# Reading a minibinder's interface with a DUF3447 domain

The target is a DUF3447 domain-containing protein from Trichomonas vaginalis.

Target sequence: MSECLKYHDPNQVCMEHAIISHNIDFVTFLMNEYKLDISLYHCTVFKNLESFYVYFDQTNDINTCFAYSLKFNVTSLFEYFFSLGADIKAKNDCQQTALHCAADNNSKEMAEFLISHGANVNKKR

Starting minibinder: NKARRRRRLRILYRLRIPVFYLKVFVHALSKEAKDEGEKEAVKAAKEFLDKAAKELAKKLKEAKNQ

Modelled complex:
Amino acid sequence: MSECLKYHDPNQVCMEHAIISHNIDFVTFLMNEYKLDISLYHCTVFKNLESFYVYFDQTNDINTCFAYSLKFNVTSLFEYFFSLGADIKAKNDCQQTALHCAADNNSKEMAEFLISHGANVNKKR
Amino acid sequence: NKARRRRRLRILYRLRIPVFYLKVFVHALSKEAKDEGEKEAVKAAKEFLDKAAKELAKKLKEAKNQ
Repeated sequence: MSECLKYHDPNQVCMEHAIISHNIDFVTFLMNEYKLDISLYHCTVFKNLESFYVYFDQTNDINTCFAYSLKFNVTSLFEYFFSLGADIKAKNDCQQTALHCAADNNSKEMAEFLISHGANVNKKR
Repeated sequence: NKARRRRRLRILYRLRIPVFYLKVFVHALSKEAKDEGEKEAVKAAKEFLDKAAKELAKKLKEAKNQ
């Protein structure tokens, strides 16, 4: 199939290409002009933090962004969303909790943070 | 004018991204602040960034409605 045919179709494939290429101007253009959705999955796979933020800016979806933030393996990012009131049990679009994502990344720091805050919340309330 | 509106939106999104990065960074610093002077500096930075984010959000909303 021709790449030109994919490019001329204003669908999610065009948005995925924009995310993969880290073309933030094209991402925001597709979002505003064609109402295409930013795929958080592709943001995490291709380490596109700019597009991830644009998703959060437009949706204010604290819980989903928290669940996906752990796949970036940046401790300060998920802690930021937690400080905004994210539900530690929140699941991403793939039905993974933050703890599942920490296990996938082999991150002891993230797992320790999640366990300590999950255990403390359950014991106190 | 669509071209002017598109250029304005592009600039506004580009301005909002570093504000978000700074808010994340300042939050991380708040965990490291120990004395009252350090805590006051972090609080001032957070308040400044919150104000900047609100102003840019307002301008973005206005630009989308044009």

Every structure and outcome here comes from prediction, and no affinity has been measured.

## Around the target's Tyr80 and Thr28

Does binding get better or worse with P18Q/H27F? Better, by prediction, so this candidate becomes the current lead. On the binder's first helix, His27 lay against the target's Glu79 and Tyr80, and Phe27 extends that contact to Ser76 and Ser83. A larger, nonpolar ring plausibly covers this surface better. Position 18 makes no lasting contact, but removing a helical proline may help too, so the credit cannot be divided.

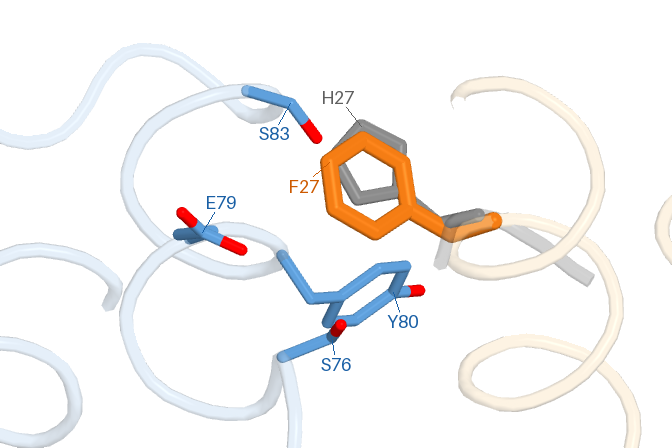
H27F beside the target's Ser76, Glu79, Tyr80 and Ser83, with the old side chain gray, the new one orange and target residues blue. Here and below, any dashes link polar atoms that lie close in one sampled model; the text goes by what most predictions agree on, which may be fewer bonds.

Does Y13Q/F27H help or harm? It harms predicted binding, and the lead stands. The binder's Tyr13 rests on the target's Thr28, Met31 and Asn32, hydrogen bonding to the last, whereas glutamine keeps only Thr28. His27 gains a hydrogen bond to the target's Glu79 backbone but gives up Ser76 and Ser83. Either loss of coverage could be responsible.

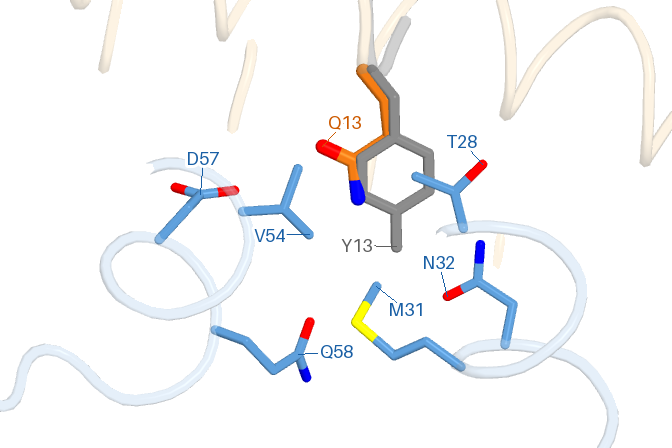
Y13Q among the target's Thr28, Met31, Asn32, Val54, Asp57 and Gln58.

Should R14K/F27T bind worse than the current lead? Yes, it is expected to, and we set it aside. The binder's Lys14 preserves arginine's salt bridge to the target's Asp25. Thr27, however, is too short to reach the target's Ser76 and Ser83, which makes the missing ring the likelier cause.

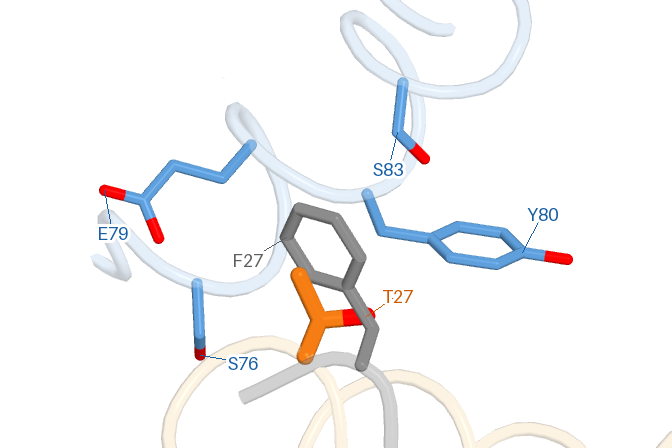
F27T facing the target's Ser76, Glu79, Tyr80 and Ser83.

Does Y13L/R16G hold onto the target as well as before? No, its modelled hold is far weaker, and neither mutation is kept. The binder's Leu13 retains only the target's Thr28, so a nonpolar side chain does not by itself reproduce tyrosine's reach. Gly16 forfeits the salt bridge to the target's Asp57 and merely grazes Tyr53. Glycine may also loosen the helix.

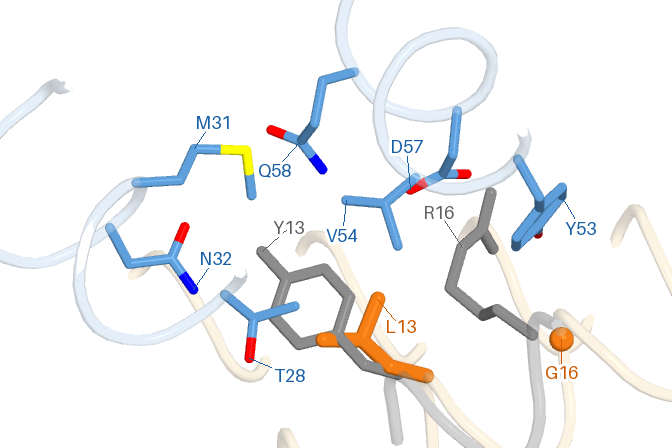
Y13L and R16G near the target's Thr28, Met31, Asn32, Tyr53, Asp57 and Gln58.

Which way does binding move with R5E/F27Y? The prediction stays flat, so the lead is unchanged. The binder's Tyr27 covers the target's Glu79, Tyr80 and Ser83, missing only Ser76, which suggests that either large ring serves here. Glu5 abandons arginine's salt bridge to the target's Glu33, apparently a dispensable link near the start of the helix.

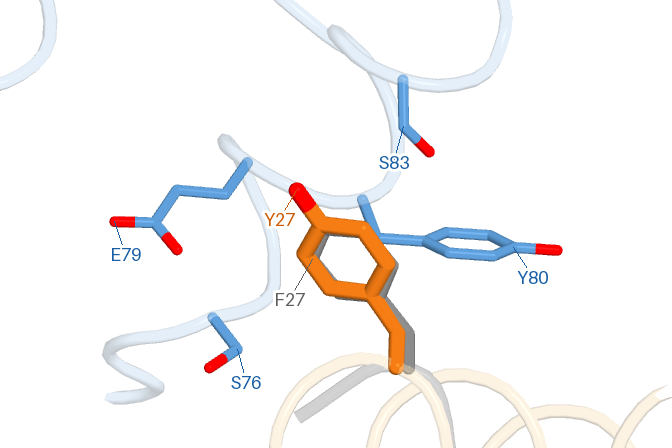
F27Y against the target's Ser76, Glu79, Tyr80 and Ser83.

## Asp25, Glu33 and the target's aromatic patch

Does R10H/R16F disrupt association? Yes, predicted association suffers, and the candidate is dropped. The binder's His10 stays against the target's Asp25 and adds a hydrogen bond to its backbone. Phe16 lies on the target's Asp57, replacing a salt bridge with a nonpolar ring beside a charge. That poor match is a reasonable suspect, though contacts at binder positions 17, 20 and 21 shift as well.

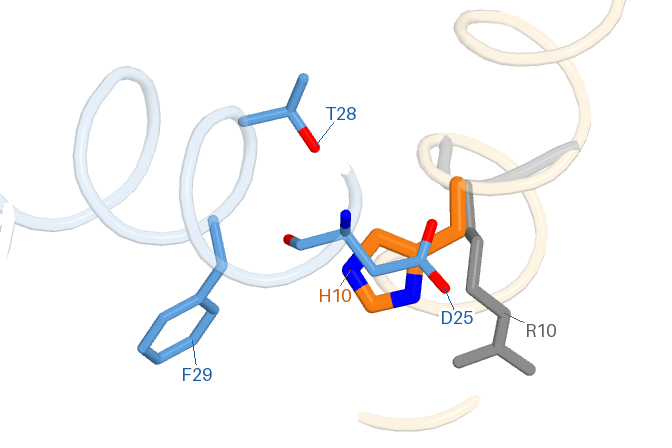
R10H next to the target's Asp25, Thr28 and Phe29.

Is binding better or worse with R10D/K23M? Most likely neither, according to the prediction, and we keep the current lead. The binder's Asp10 puts a negative charge beside the target's Asp25, where we might expect repulsion; the contacts do not explain why it is tolerated. Met23, like the lysine before it, only brushes the target's Tyr80.

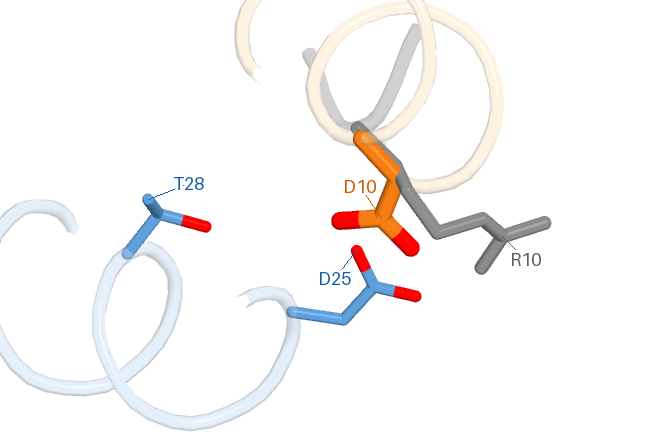
R10D alongside the target's Asp25 and Thr28.

Is R6Q/Y21R a help or a hindrance? A help, in the computed comparison, and both mutations enter the lead. The binder's Gln6 keeps arginine's contact with the target's Phe29 and adds a hydrogen bond to Glu33. At binder position 21, tyrosine lay against the target's Leu49; arginine instead leans on Tyr53 and forms a salt bridge with Glu50. Both new polar links suit an acidic surface, but this pair cannot tell us which matters.

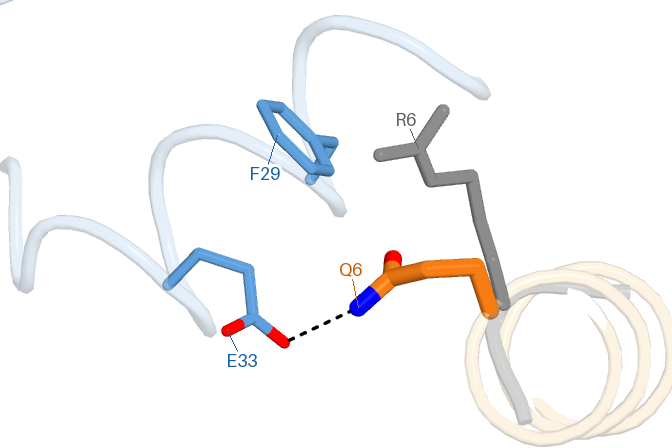
R6Q by the target's Phe29 and Glu33.

Would we expect R10N/F20L/D50N/K61E to bind worse than the current lead? No, it is predicted to bind better, and all four mutations are carried forward. The binder's Asn10 still meets the target's Asp25. Leu20 sits among the target's Tyr53, Phe56 and Tyr80 as phenylalanine did, but no longer reaches Phe81. Positions 50 and 61, on the binder's second helix, have no lasting target contact.

Meanwhile, the binder's Tyr13 gains the target's Gln58 and its Ile17 regains Tyr53, while Gln6 lets go of Glu33. Perhaps the smaller leucine lets the helix settle differently, but no single mutation can claim the gain.

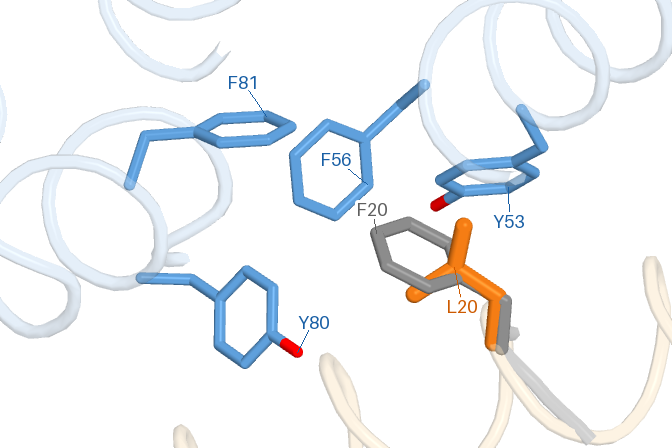
F20L among the target's Tyr53, Phe56, Tyr80 and Phe81.

Does Q6L/N10S/K31L/K54A hold on as well as the lead? Just as well, by prediction, which is not enough to replace it. The binder's Leu6 touches the target's Glu33 as well as Phe29, and Ser10 hydrogen bonds to Asp25. Leu31 loses lysine's salt bridge to the target's Glu79, while binder position 54 stays out of contact. These changes may offset one another, or each may matter little.

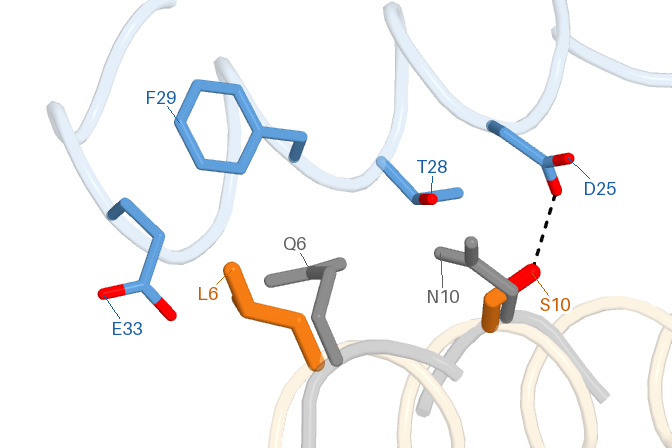
Q6L and N10S near the target's Asp25, Thr28, Phe29 and Glu33.

Where does N10Y/A28S take binding? Nowhere, as modelled, so the lead remains. The binder's Tyr10 meets the target's Asp25 just as asparagine did, and its ring finds no new partner. Ser28, like alanine, only skims the target's loop at Ser76. Neither site seems to reward extra size.

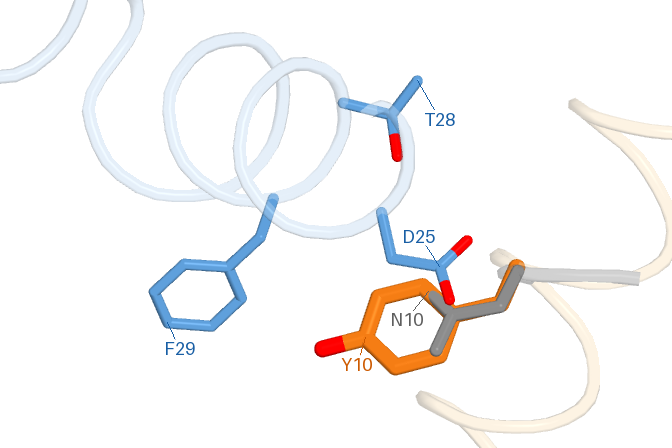
N10Y beside the target's Asp25, Thr28 and Phe29.

## Along the face of the first helix

Is association disrupted by Y13Q/V24F? Yes, the predicted disruption is large, and both mutations are discarded. The binder's Gln13 keeps the target's Thr28 but loses Met31 and Gln58. Val24 nestled among the target's Tyr53, Leu77 and Tyr80; phenylalanine leaves Tyr53 and extends toward Val74 and Ser76. The binder's Leu20 also loses the target's Phe56 and Tyr80, suggesting that the bulky ring displaces its neighbors, on top of any cost at position 13.

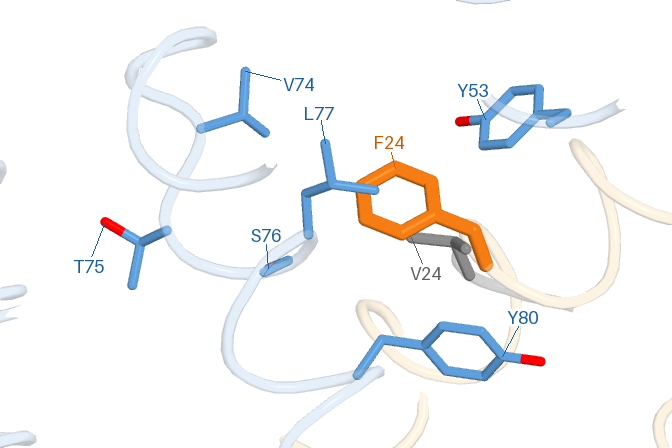
V24F surrounded by the target's Tyr53, Val74, Thr75, Ser76, Leu77 and Tyr80.

Can we tell whether binding strengthens or weakens with Q6R/V42I? Most likely it does neither, the prediction says, and the lead is retained. The binder's Arg6 rests on the target's Phe29 as glutamine does, and position 42 on its second helix makes no lasting contact. Since arginine returns without evident cost, the earlier R6Q/Y21R gain may owe more to position 21, although the background has since changed.

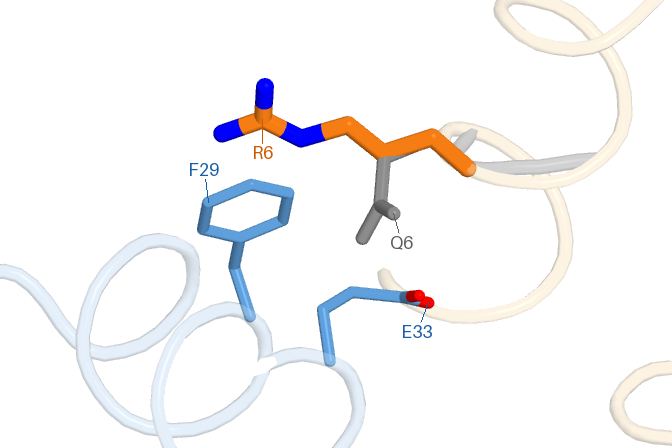
Q6R near the target's Phe29 and Glu33.

Does R5Y/Y13I help the binder or harm it? Harm is predicted, so we pass over it. The binder's Tyr5 loses the salt bridge to the target's Glu33. Ile13 keeps the target's Thr28 and finds Val54, but misses Met31 and Gln58, while the binder's Ile17 slips off the target's Ile24. Losing that salt bridge was tolerated earlier, so suspicion falls mainly on position 13.

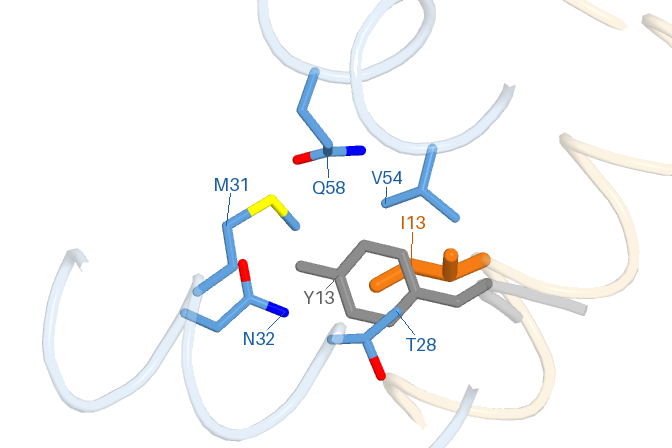
Y13I facing the target's Thr28, Met31, Asn32, Val54 and Gln58.

Should R14H/R16Q bind less well than the current lead? No, about the same is expected, and the lead keeps its arginines. The binder's His14 replaces the salt bridge to the target's Asp25 with a hydrogen bond. Gln16 stays against the target's Asp57 and hydrogen bonds to Gln58. Compared with the glycine and phenylalanine candidates, this suggests that position 16 needs a polar partner for the target more than it needs a charge.

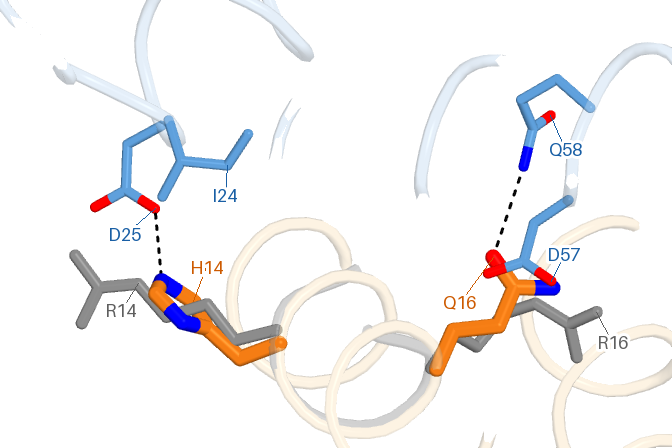
R16Q and R14H near the target's Ile24, Asp25, Asp57 and Gln58.

Does V24I/K31R keep its grip on the target? Yes, the computed grip is about equal, and the lead does not change. The binder's Ile24 touches the target's Tyr53 and Tyr80, though no longer Leu77, and Arg31 preserves the salt bridge to Glu79. Position 24 seems to accommodate one extra carbon more readily than a whole ring.

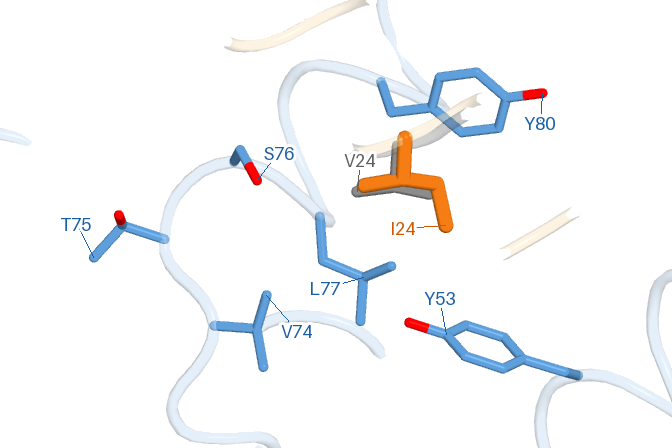
V24I among the target's Tyr53, Val74, Thr75, Ser76, Leu77 and Tyr80.

In which direction does Y13E/F27S move binding? Sharply downward, by prediction, and the candidate is set aside. The binder's Glu13 keeps the target's Thr28 and hydrogen bonds to Asn32, but loses Met31 and Gln58 and brings a negative charge close to Asp57. Ser27 retains only the target's Tyr80. Shedding both rings, with possible repulsion added, could explain the size of the fall.

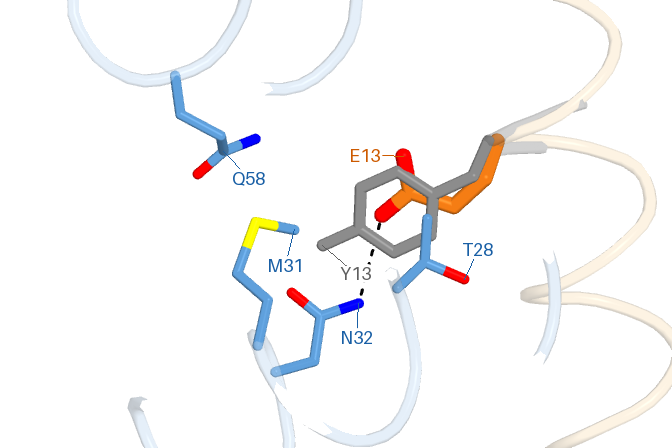
Y13E by the target's Thr28, Met31, Asn32 and Gln58.

Does Q6R/N10R disturb association? No, predicted association is essentially unaffected, and the lead stays. The binder's restored arginines meet the target's Phe29 and Asp25 much as glutamine and asparagine did. Neither forms a salt bridge, so positive charge near acidic residues is no guarantee of a gain.

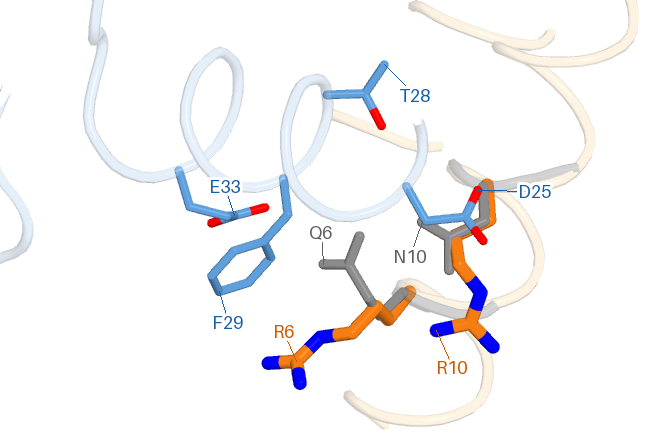
Q6R and N10R beside the target's Asp25, Thr28, Phe29 and Glu33.

## What this target wants

The best design overall is the candidate that introduced R10N/F20L/D50N/K61E, which also inherits P18Q/H27F and R6Q/Y21R. It is predicted to bind far better than the starting minibinder, with a confidently modelled interface.

Final sequence: NKARRQRRLNILYRLRIQVLRLKVFVFALSKEAKDEGEKEAVKAAKEFLNKAAKELAKKLEEAKNQ

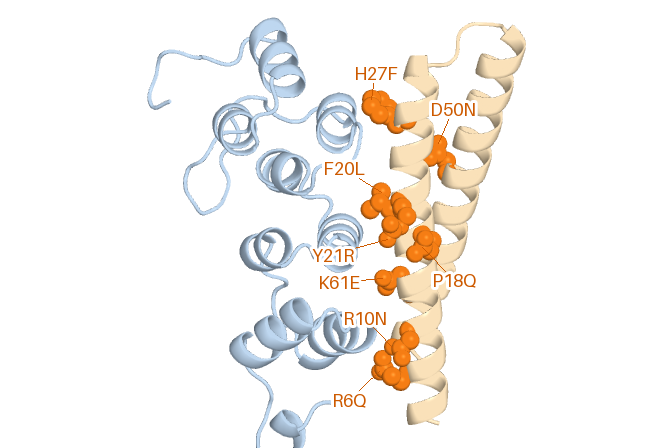
The whole final complex, with the target pale blue, the binder pale orange and side chains that differ from the start shown as orange spheres.

The predictions favor a first helix with a large aromatic side chain at two separate sites. The binder's Tyr13 spans the target's Thr28, Met31 and Gln58, and every candidate replacing it fared worse, though always with a second mutation. At binder position 27, phenylalanine or tyrosine covers the target's Glu79, Tyr80 and Ser83.

Between those rings, the predictions favor medium-sized nonpolar residues: Ile17, Leu20 and valine or isoleucine at 24, gathered around the target's Tyr53. Ile17 was never varied, so its case rests on contacts alone. Flanking them, arginine or glutamine at binder position 16 suits the target's Asp57, a basic or hydrogen-bonding residue at 14 suits Asp25, and Arg21 lies along Tyr53. Binder positions 5, 6, 10 and 31 appear more forgiving.

The changes to avoid, judging from these paired mutations and their predicted outcomes, are removing the ring at binder position 13, shrinking 27, crowding 24 with phenylalanine, and putting glycine or phenylalanine at 16.